# Side-chain changes in a minibinder against a SnoaL-like protein

Target, a SnoaL-like domain-containing protein from Micromonosporaceae: MELETDQRQTMSSPSDLPELFRKAVDDGWVSDQRGAWLMRHFRATYFGSPEAFRDVTGYEAAVNGRGIPDLDLASRGTARAAALARRGATFARAALHRLNADYPDHPPASAYVSISEVDMDDEVVYVGDVTFVTTHHGEPPYLEDVEGLTANAVLVIDSAECVDPS

Starting design, a helical minibinder of 78 residues: MRSKEEVAKYILKLIAKVAKNEEDFKEYVKALLGDNNKEAVKLYYKIRIVAYEEGDDEFAYGTSFNSAKELLKELAKQ

Here is the predicted structure of the unmutated complex.
């Protein structure tokens, strides 16, 4: 899987920031007493229990993780993969910029944009996922092991890259 | 905004639309609750397609795989 070199492009098209992702950026971030940094919009619709996770990193990844909206995409193959990467990167940069702006003292944070294949009976379809974690002292680094899928490509965007407005 | 009970029941409705018969439905529920995440994700993507076709973007993109799985686990205890 090849990703376009311009995966960090500025947010300039409504199609690159689907409404769900725009709402998530607009609602901003919250931290909790466990030290988890959570997108407020995703926390509100996460129904799992934090006690199900061995560490805070895993909890963050589960709460903040979403499939990239893709059912309005007409493209296939590498063009589809590029569109998914562009959507994920646009969202990741916007969300991390918001985190930097609202909480200058936050722990280092990273977004993981992954492109994977799903075997849909009579065809293989590219799908994308995005999640966010922050650094937690004494915890192992996040392993991009998206539930049920082995990623074909992973783009990592660090919060340090997202200080300036895009 | 739908409650988690409403979302859980909607998930079962979506599975029923993807399933060919009652046996297939039971296998889909079992797959979502099981340890084979590859099959569970495939099924979850299928029900997202149905929700999108029905115009339910809130479910199609707003409910995470992990939340859907936890909702079904909770419903199965009843």
């Amino acid at each position: 899987m090849e990703l376009e070199t311009d995966q960090r492009q500025t947010m300039s098209s409504p199609s690159d920031l689907p409404e769900l992702f725009r709402k998530a950026v607009d609602d901003g971030w919250v931290s909790d007493q466990r030290g988890a940094w959570l997108m407020r919009h995703f926390r509100a619709t996460y129904f799992g229990s934090p006690e199900a996770f061995r560490d805070v990193t895993g909890y963050e990844a589960a709460v903040n993780g979403r499939g990239i909206p893709d059912l309005d995409l007409a493209s296939r193959g590498t063009a589809r993969a590029a569109a998914l990467a562009r959507r994920g990167a646009t969202f990741a940069r916007a969300a991390l910029h918001r985190l930097n702006a609202d909480y200058p003292d936050h722990p280092p944070a990273s977004a993981y944009v992954s492109i994977s294949e799903v075997d849909m009976d009579d065809e293989v379809v590219y799908v994308g996922d995005v999640t966010f974690v922050t650094t937690h002292h004494g915890e192992p680094p996040y392993l991009e092991d998206v539930e049920g899928l082995t990623a074909n490509a992973v783009l990592v965007i660090d919060s340090a890259e997202c200080v300036d407005p895009s | 905004m739908r409650s988690k009970e409403e979302v859980a029941k909607y998930i079962l409705k979506l599975i029923a639309k993807v399933a060919k018969n009652e046996e297939d439905f039971k296998e889909y529920v079992k797959a979502l609750l099981g340890d084979n995440n590859k099959e569970a994700v495939k099924l979850y993507y299928k029900i997202r397609i149905v929700a999108y076709e029905e115009g339910d973007d809130e479910f199609a993109y707003g409910t995470s795989f992990n939340s859907a799985k936890e909702l079904l686990k909770e419903l199965a205890k009843q």

The site spanned two target loops, Y46–G48 and G65–L71, and a neighbouring patch that included the strand residues M120 and V127. From binder helix 3, Y45 hydrogen-bonded to the target's D70 and R80 and rested on M120 and V127, while I49 and Y52 lay against the target's L71. Y61, in binder helix 4, bonded to the backbone of the target's D70 and L71. The binder's K4 (helix 1) and S67 and L71 (helix 5) gathered around the target's F47.

All structures and effects on binding described here were computed, and none was measured.

## Helix 3 and the target's D70–L71 loop

The first mutant, N37L+I49V, left predicted binding essentially unchanged from the starting design. In binder helix 3, L37 settled against the target's G148, which asparagine had only grazed, and the smaller V49 still reached the target's L71. The binder's R48 gained a salt bridge to the target's D70, while Y45 lost its hydrogen bonds to D70 and R80. These shifts may have offset one another, and neither change was kept.

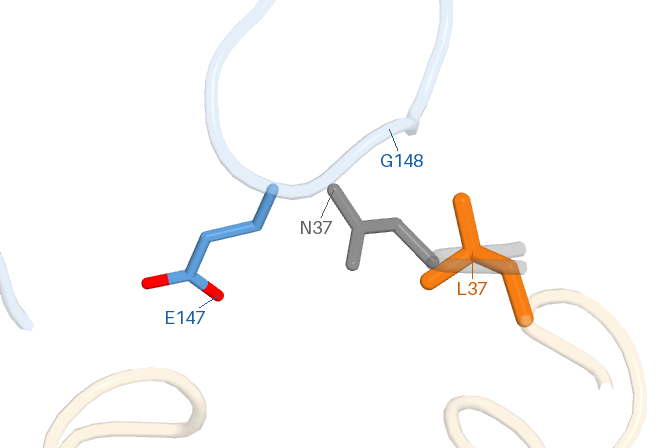
N37L near the target's E147 and G148, with the old side chain in gray, the new one in orange and target residues in blue. Each close-up shows one of several predicted models, with close polar atoms joined by dashes; the description keeps to bonds found in a majority of the models.

In silico, K38L+Y45F+S67V+L71A looked like a severe downgrade, and no reliable complex emerged. The binder lost the hydroxyl of Y45, the serine that had bonded to the backbone of the target's F47, and most of the leucine that had leaned on F47. K38 had scarcely met the target. With two regions disturbed at once, no single change could be blamed.

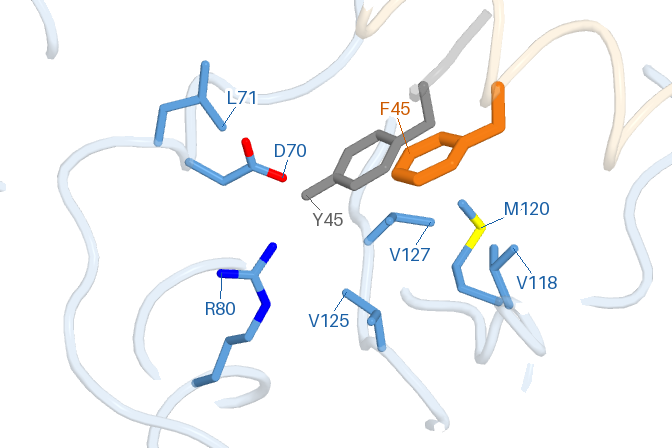
Y45F among the target's D70, R80, M120 and V127.

With Y45F+Y52L, expected affinity fell sharply, again without a dependable pose. Phenylalanine preserved the ring at binder position 45 but could not hydrogen-bond, and leucine removed the aromatic face that Y52 had offered the target's L71. Either could have mattered, although the first mutant had lost the Y45 hydrogen bonds at no net cost.

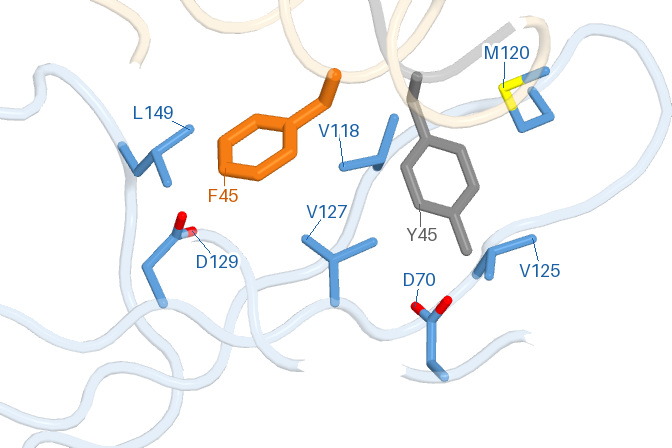
Y45F with the target's D70, V118, M120 and V127.

## Helix 4 and the surface around P69

For I49F+Y61F, predicted binding deteriorated relative to the starting design, and the binder's placement became uncertain. Y61 had covered the target's L20, P69 and L71 while bonding to the loop backbone, a bond that a phenylalanine side chain cannot make. A bulky ring at binder position 49 may also have crowded the target's L71, but the two effects were not separated.

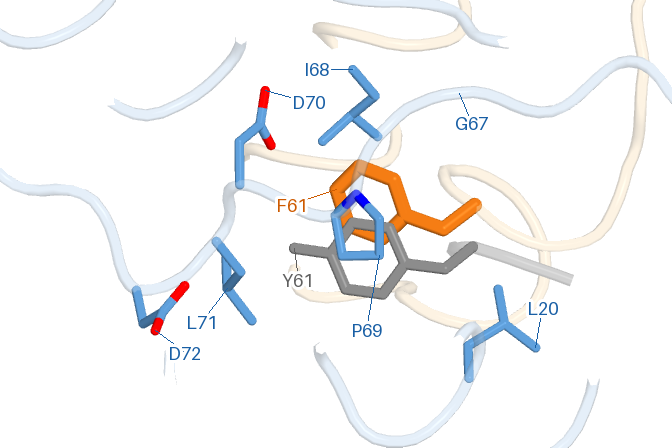
Y61F beside the target's L20, P69, D70 and L71.

D57K+Y61E looked like an upgrade in the model and became the best design so far. The helix 4 contacts did not explain this: position 57 had no steady partner before or after, and E61 kept only the target's P69 while approaching the like-charged D72. Any benefit may have come from helix 3, where R48 now formed a salt bridge with the target's D70 and joined Y45 against the target's L71, although Y45 let go of D70 and I49 of L71.

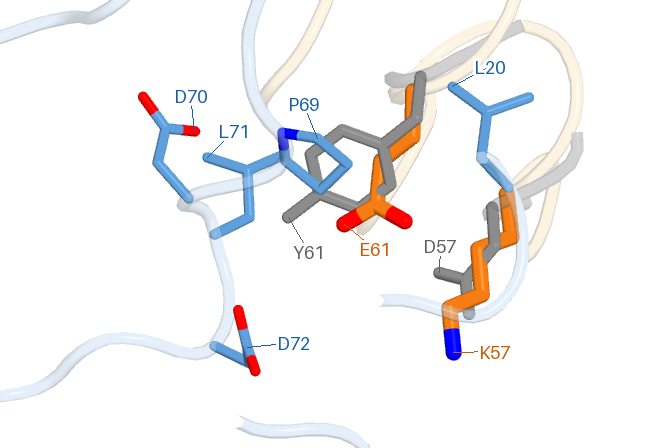
Y61E and D57K with the target's L20, P69, L71 and D72.

With Y52P+E61N+S67P, affinity was expected to drop far below that of the best design so far, and no convincing arrangement was found. Proline lacks a backbone amide hydrogen and could have distorted binder helices 3 and 5, besides removing the Y52 ring from the target's L71 and the S67 hydroxyl from beside F47. Any effect of neutralising position 61 was obscured.

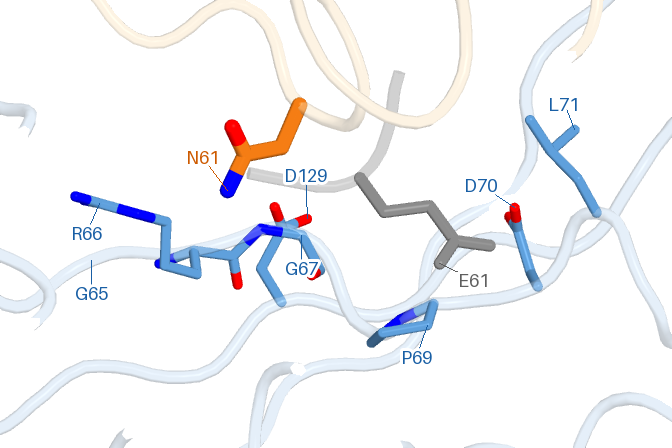
E61N, laid onto the earlier design's pose, near the target's P69, D70 and L71.

## The target's D70 and F47 surfaces

Predicted binding deteriorated steeply for R48S+Y52R, which could not be placed with confidence. Serine was too short and uncharged to replace the salt bridge from binder R48 to the target's D70. An arginine one helical turn away evidently did not compensate, and it cost the ring that had rested on the target's L71.

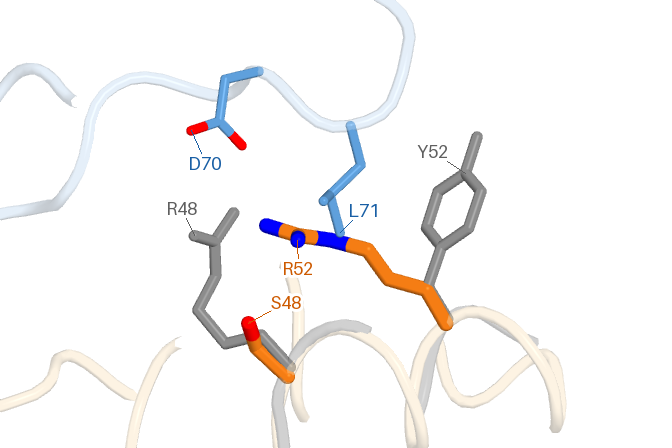
Y52R and R48S, laid onto the earlier design's pose, beside the target's D70 and L71.

V7I+N37L+K46N+S67L was modelled as a major downgrade, with no settled binding mode. Binder K46 had lain along the target's M120 and paired with D121, roles poorly suited to a short, neutral asparagine. V7 and S67 had both met the target's F47, and leucine at 67 offered bulk in place of a hydroxyl. N37L, tolerated earlier, was a less likely cause.

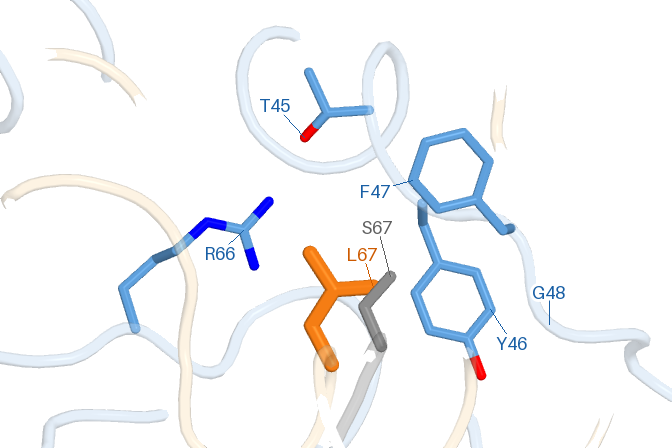
S67L beside the target's Y46, F47 and G48.

K38Q+R48K+L71F brought a large fall in expected affinity and left the complex unresolved. Binder K38 had lacked a steady partner. Lysine retained the charge at position 48 but not arginine's flat, multiply hydrogen-bonding end, which may have suited the target's D70 better. Alternatively, phenylalanine at binder position 71 may have been too large beside the target's F47.

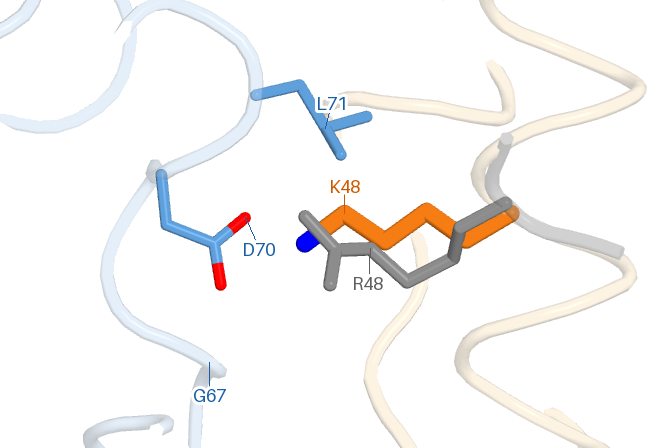
R48K, laid onto the earlier design's pose, near the target's G67, D70 and L71.

For K4E+R48Y+Y52V, binding was predicted to be far weaker than in the best design so far, and no trustworthy pose remained. Glutamate shortened the binder side chain lying on the target's F47 and reversed its charge. In helix 3, tyrosine could not form a salt bridge with the target's D70, and valine offered the target's L71 much less surface.

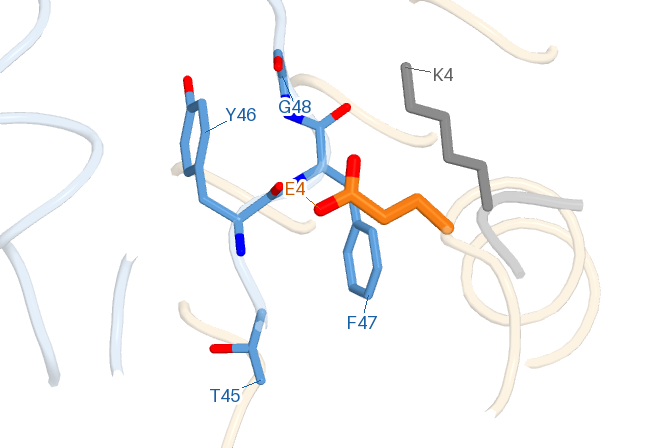
K4E, laid onto the earlier design's pose, near the target's Y46, F47 and G48.

K38N+R48F+Y52I likewise looked much poorer in silico, and its docking was indeterminate. Binder positions 48 and 52 were now both hydrophobic, which might have suited the target's L71 but left the adjacent D70 without its positive partner. Position 38 had no steady contact to lose.

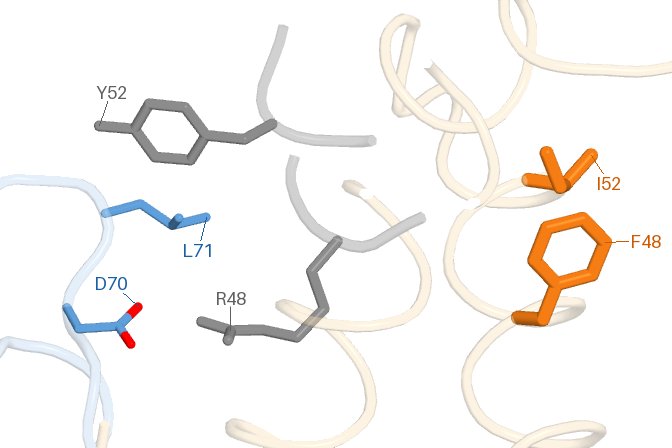
R48F and Y52I, laid onto the earlier design's pose, beside the target's D70 and L71.

With V41L+S67F, affinity was expected to decrease, and the mutant was set aside. Binder L41 reached the target's V118 and V127 as well as L149, and F67 lay on the target's Y46 and F47. However, the serine's bond to the F47 backbone vanished, Y45 lost its bond to the target's R80, and both Y45 and R48 left the target's L71. The added hydrophobic contact apparently did not repay these losses.

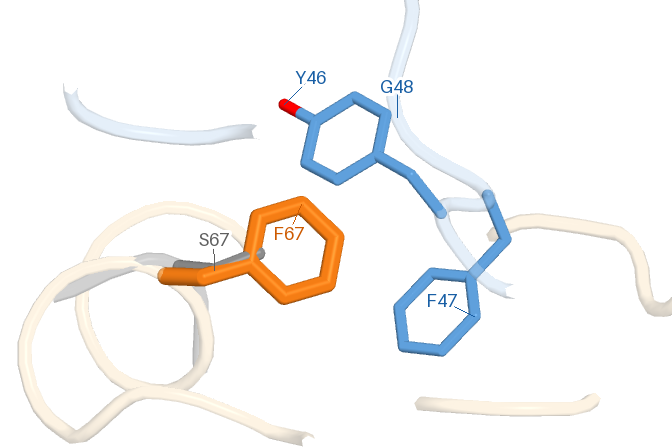
S67F near the target's Y46, F47 and G48, with the old binder laid onto the new pose.

## Helices 4 and 5 and the loop between them

Predicted binding improved with V41R+E61D+N66D+E70N, which became the best design so far. Binder R41 exchanged packing on the target's L149 for a hydrogen bond to S116 and a salt bridge to D129. The shorter D61 kept the target's P69 without the close approach to D72. In helix 5, D66 hydrogen-bonded to the target's Y46, previously only brushed, and N70 stayed on G48, although S67 no longer leaned on Y46. Better polar pairing was a plausible reason, but no change was tested alone.

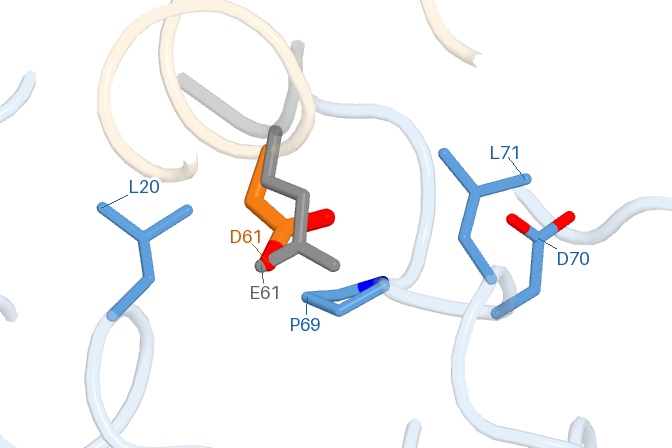
E61D near the target's L20, P69, D70 and L71.

D61Y+T63I looked like a further upgrade in the model and was carried forward. The restored tyrosine regained the target's L20 and the backbone bonds to D70 and L71. In the binder loop, I63 supplied a hydrophobic partner for the target's F47, where threonine had made no lasting contact.

The pose also shifted. Binder K38 reached the target's G148, K42 moved from M120 to T150, and Y45 met V118, while V7 left F47 and R41 lost its salt bridge. Since replacing Y61 had accompanied an earlier gain, its value probably depended on the surrounding residues.

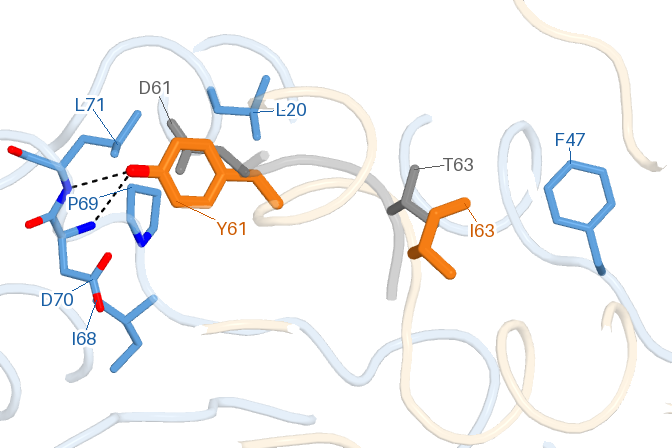
D61Y and T63I with the target's L20, F47, P69, D70 and L71.

## Helix 3 and the target's strands

K4Y+K38R+R48L+S67A was expected to weaken binding greatly and yielded no credible complex. In the shifted pose, binder R48 had bonded to the backbone of the target's G128 and paired with D129, neither of which leucine could do. Alanine removed the hydroxyl beside the target's F47, and bulkier residues replaced the lysines that had rested on F47 (K4) and on G148 and T150 (K38).

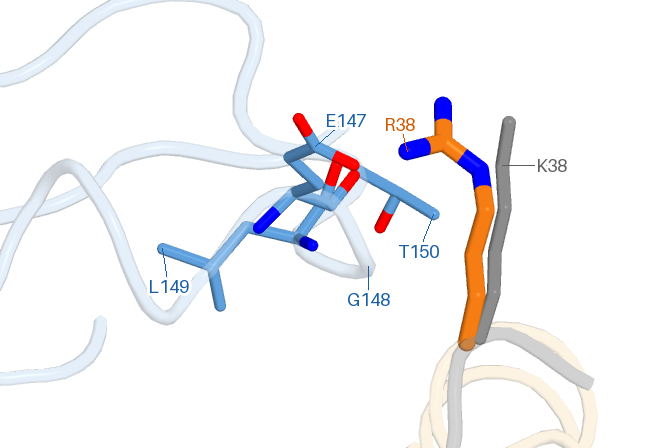
K38R, laid onto the earlier design's pose, near the target's G148, L149 and T150.

For V7L+L43I+Y52W, predicted binding improved, giving a new best design so far. Like the tyrosine, binder W52 lay on the target's D70 and L71 and hydrogen-bonded to D70, but its larger ring also reached R80 and V125. The longer L7 restored contact with the target's F47, and binder K46 gained a bond to the backbone of D119. Position 43 remained without a steady partner, so fuller packing at 7 and 52 was the likelier source of the gain.

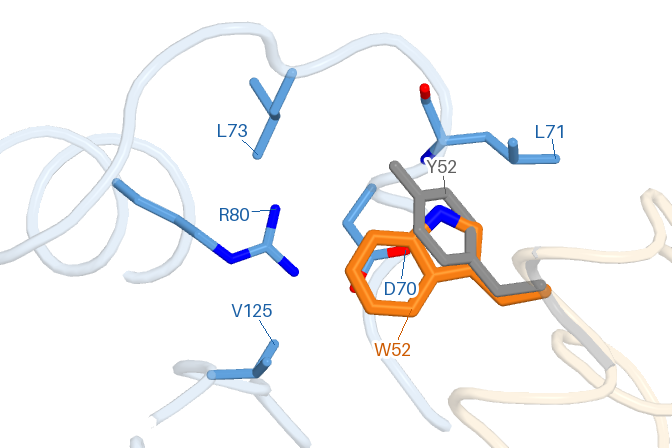
Y52W among the target's D70, L71, R80 and V125.

Y45A+I49V looked like a downgrade in silico and was not kept. Binder Y45 had covered the target's S116, V118, V127 and D129 and hydrogen-bonded to D129, whereas alanine touched only V118. V49 held V118, M120 and V125 but lost V127. Small gains by W52 and Y61 on the target's I68–D70 stretch apparently could not make up for uncovering the strands. I49V had been tolerated before, which pointed towards Y45A, though that was in a different pose.

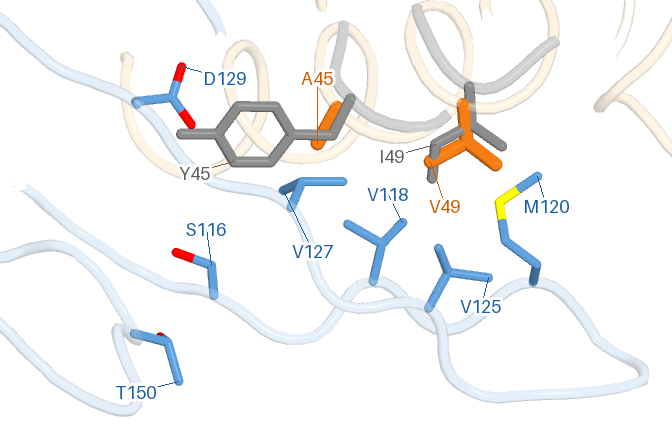
I49V and Y45A over the target's S116, V118, M120, V125, V127 and D129.

## What the target wants from a binder

The best design overall carried V7L+V41R+L43I+Y52W+D57K+T63I+N66D+E70N, with position 61 back at tyrosine. It was predicted to bind far better than the starting design, through a confidently modelled interface.

Final design: MRSKEELAKYILKLIAKVAKNEEDFKEYVKALLGDNNKEARKIYYKIRIVAWEEGDKEFAYGISFDSAKNLLKELAKQ

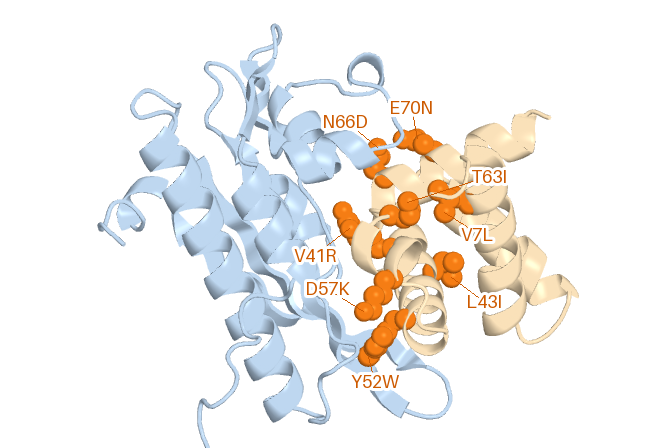
The final complex, with the target in pale blue, the binder in pale orange and side chains that differ from the start as orange spheres.

The predictions favored large side chains on binder helix 3: tyrosine at 45 and isoleucine at 49 over the target's hydrophobic strand surface, and tryptophan at 52 between D70, L71, R80 and V125. They also favored arginine at 48, which paired with the target's D70 or D129 depending on the pose. Binder position 61 was more permissive, with acidic residues accepted earlier and tyrosine ultimately covering the target's L20, P69 and L71.

Around the target's F47, the favored arrangement combined nonpolar packing from binder L7, I63, L71 and the stem of K4 with small polar residues. S67 and N70 bonded to the F47 backbone, and D66 to the neighbouring Y46.

The changes to avoid were replacing binder Y45, R48 or S67, putting a non-aromatic residue at 52, and introducing proline into the helices. Every mutant that did so was predicted to bind worse, although each carried other changes too, so these preferences remained inferences.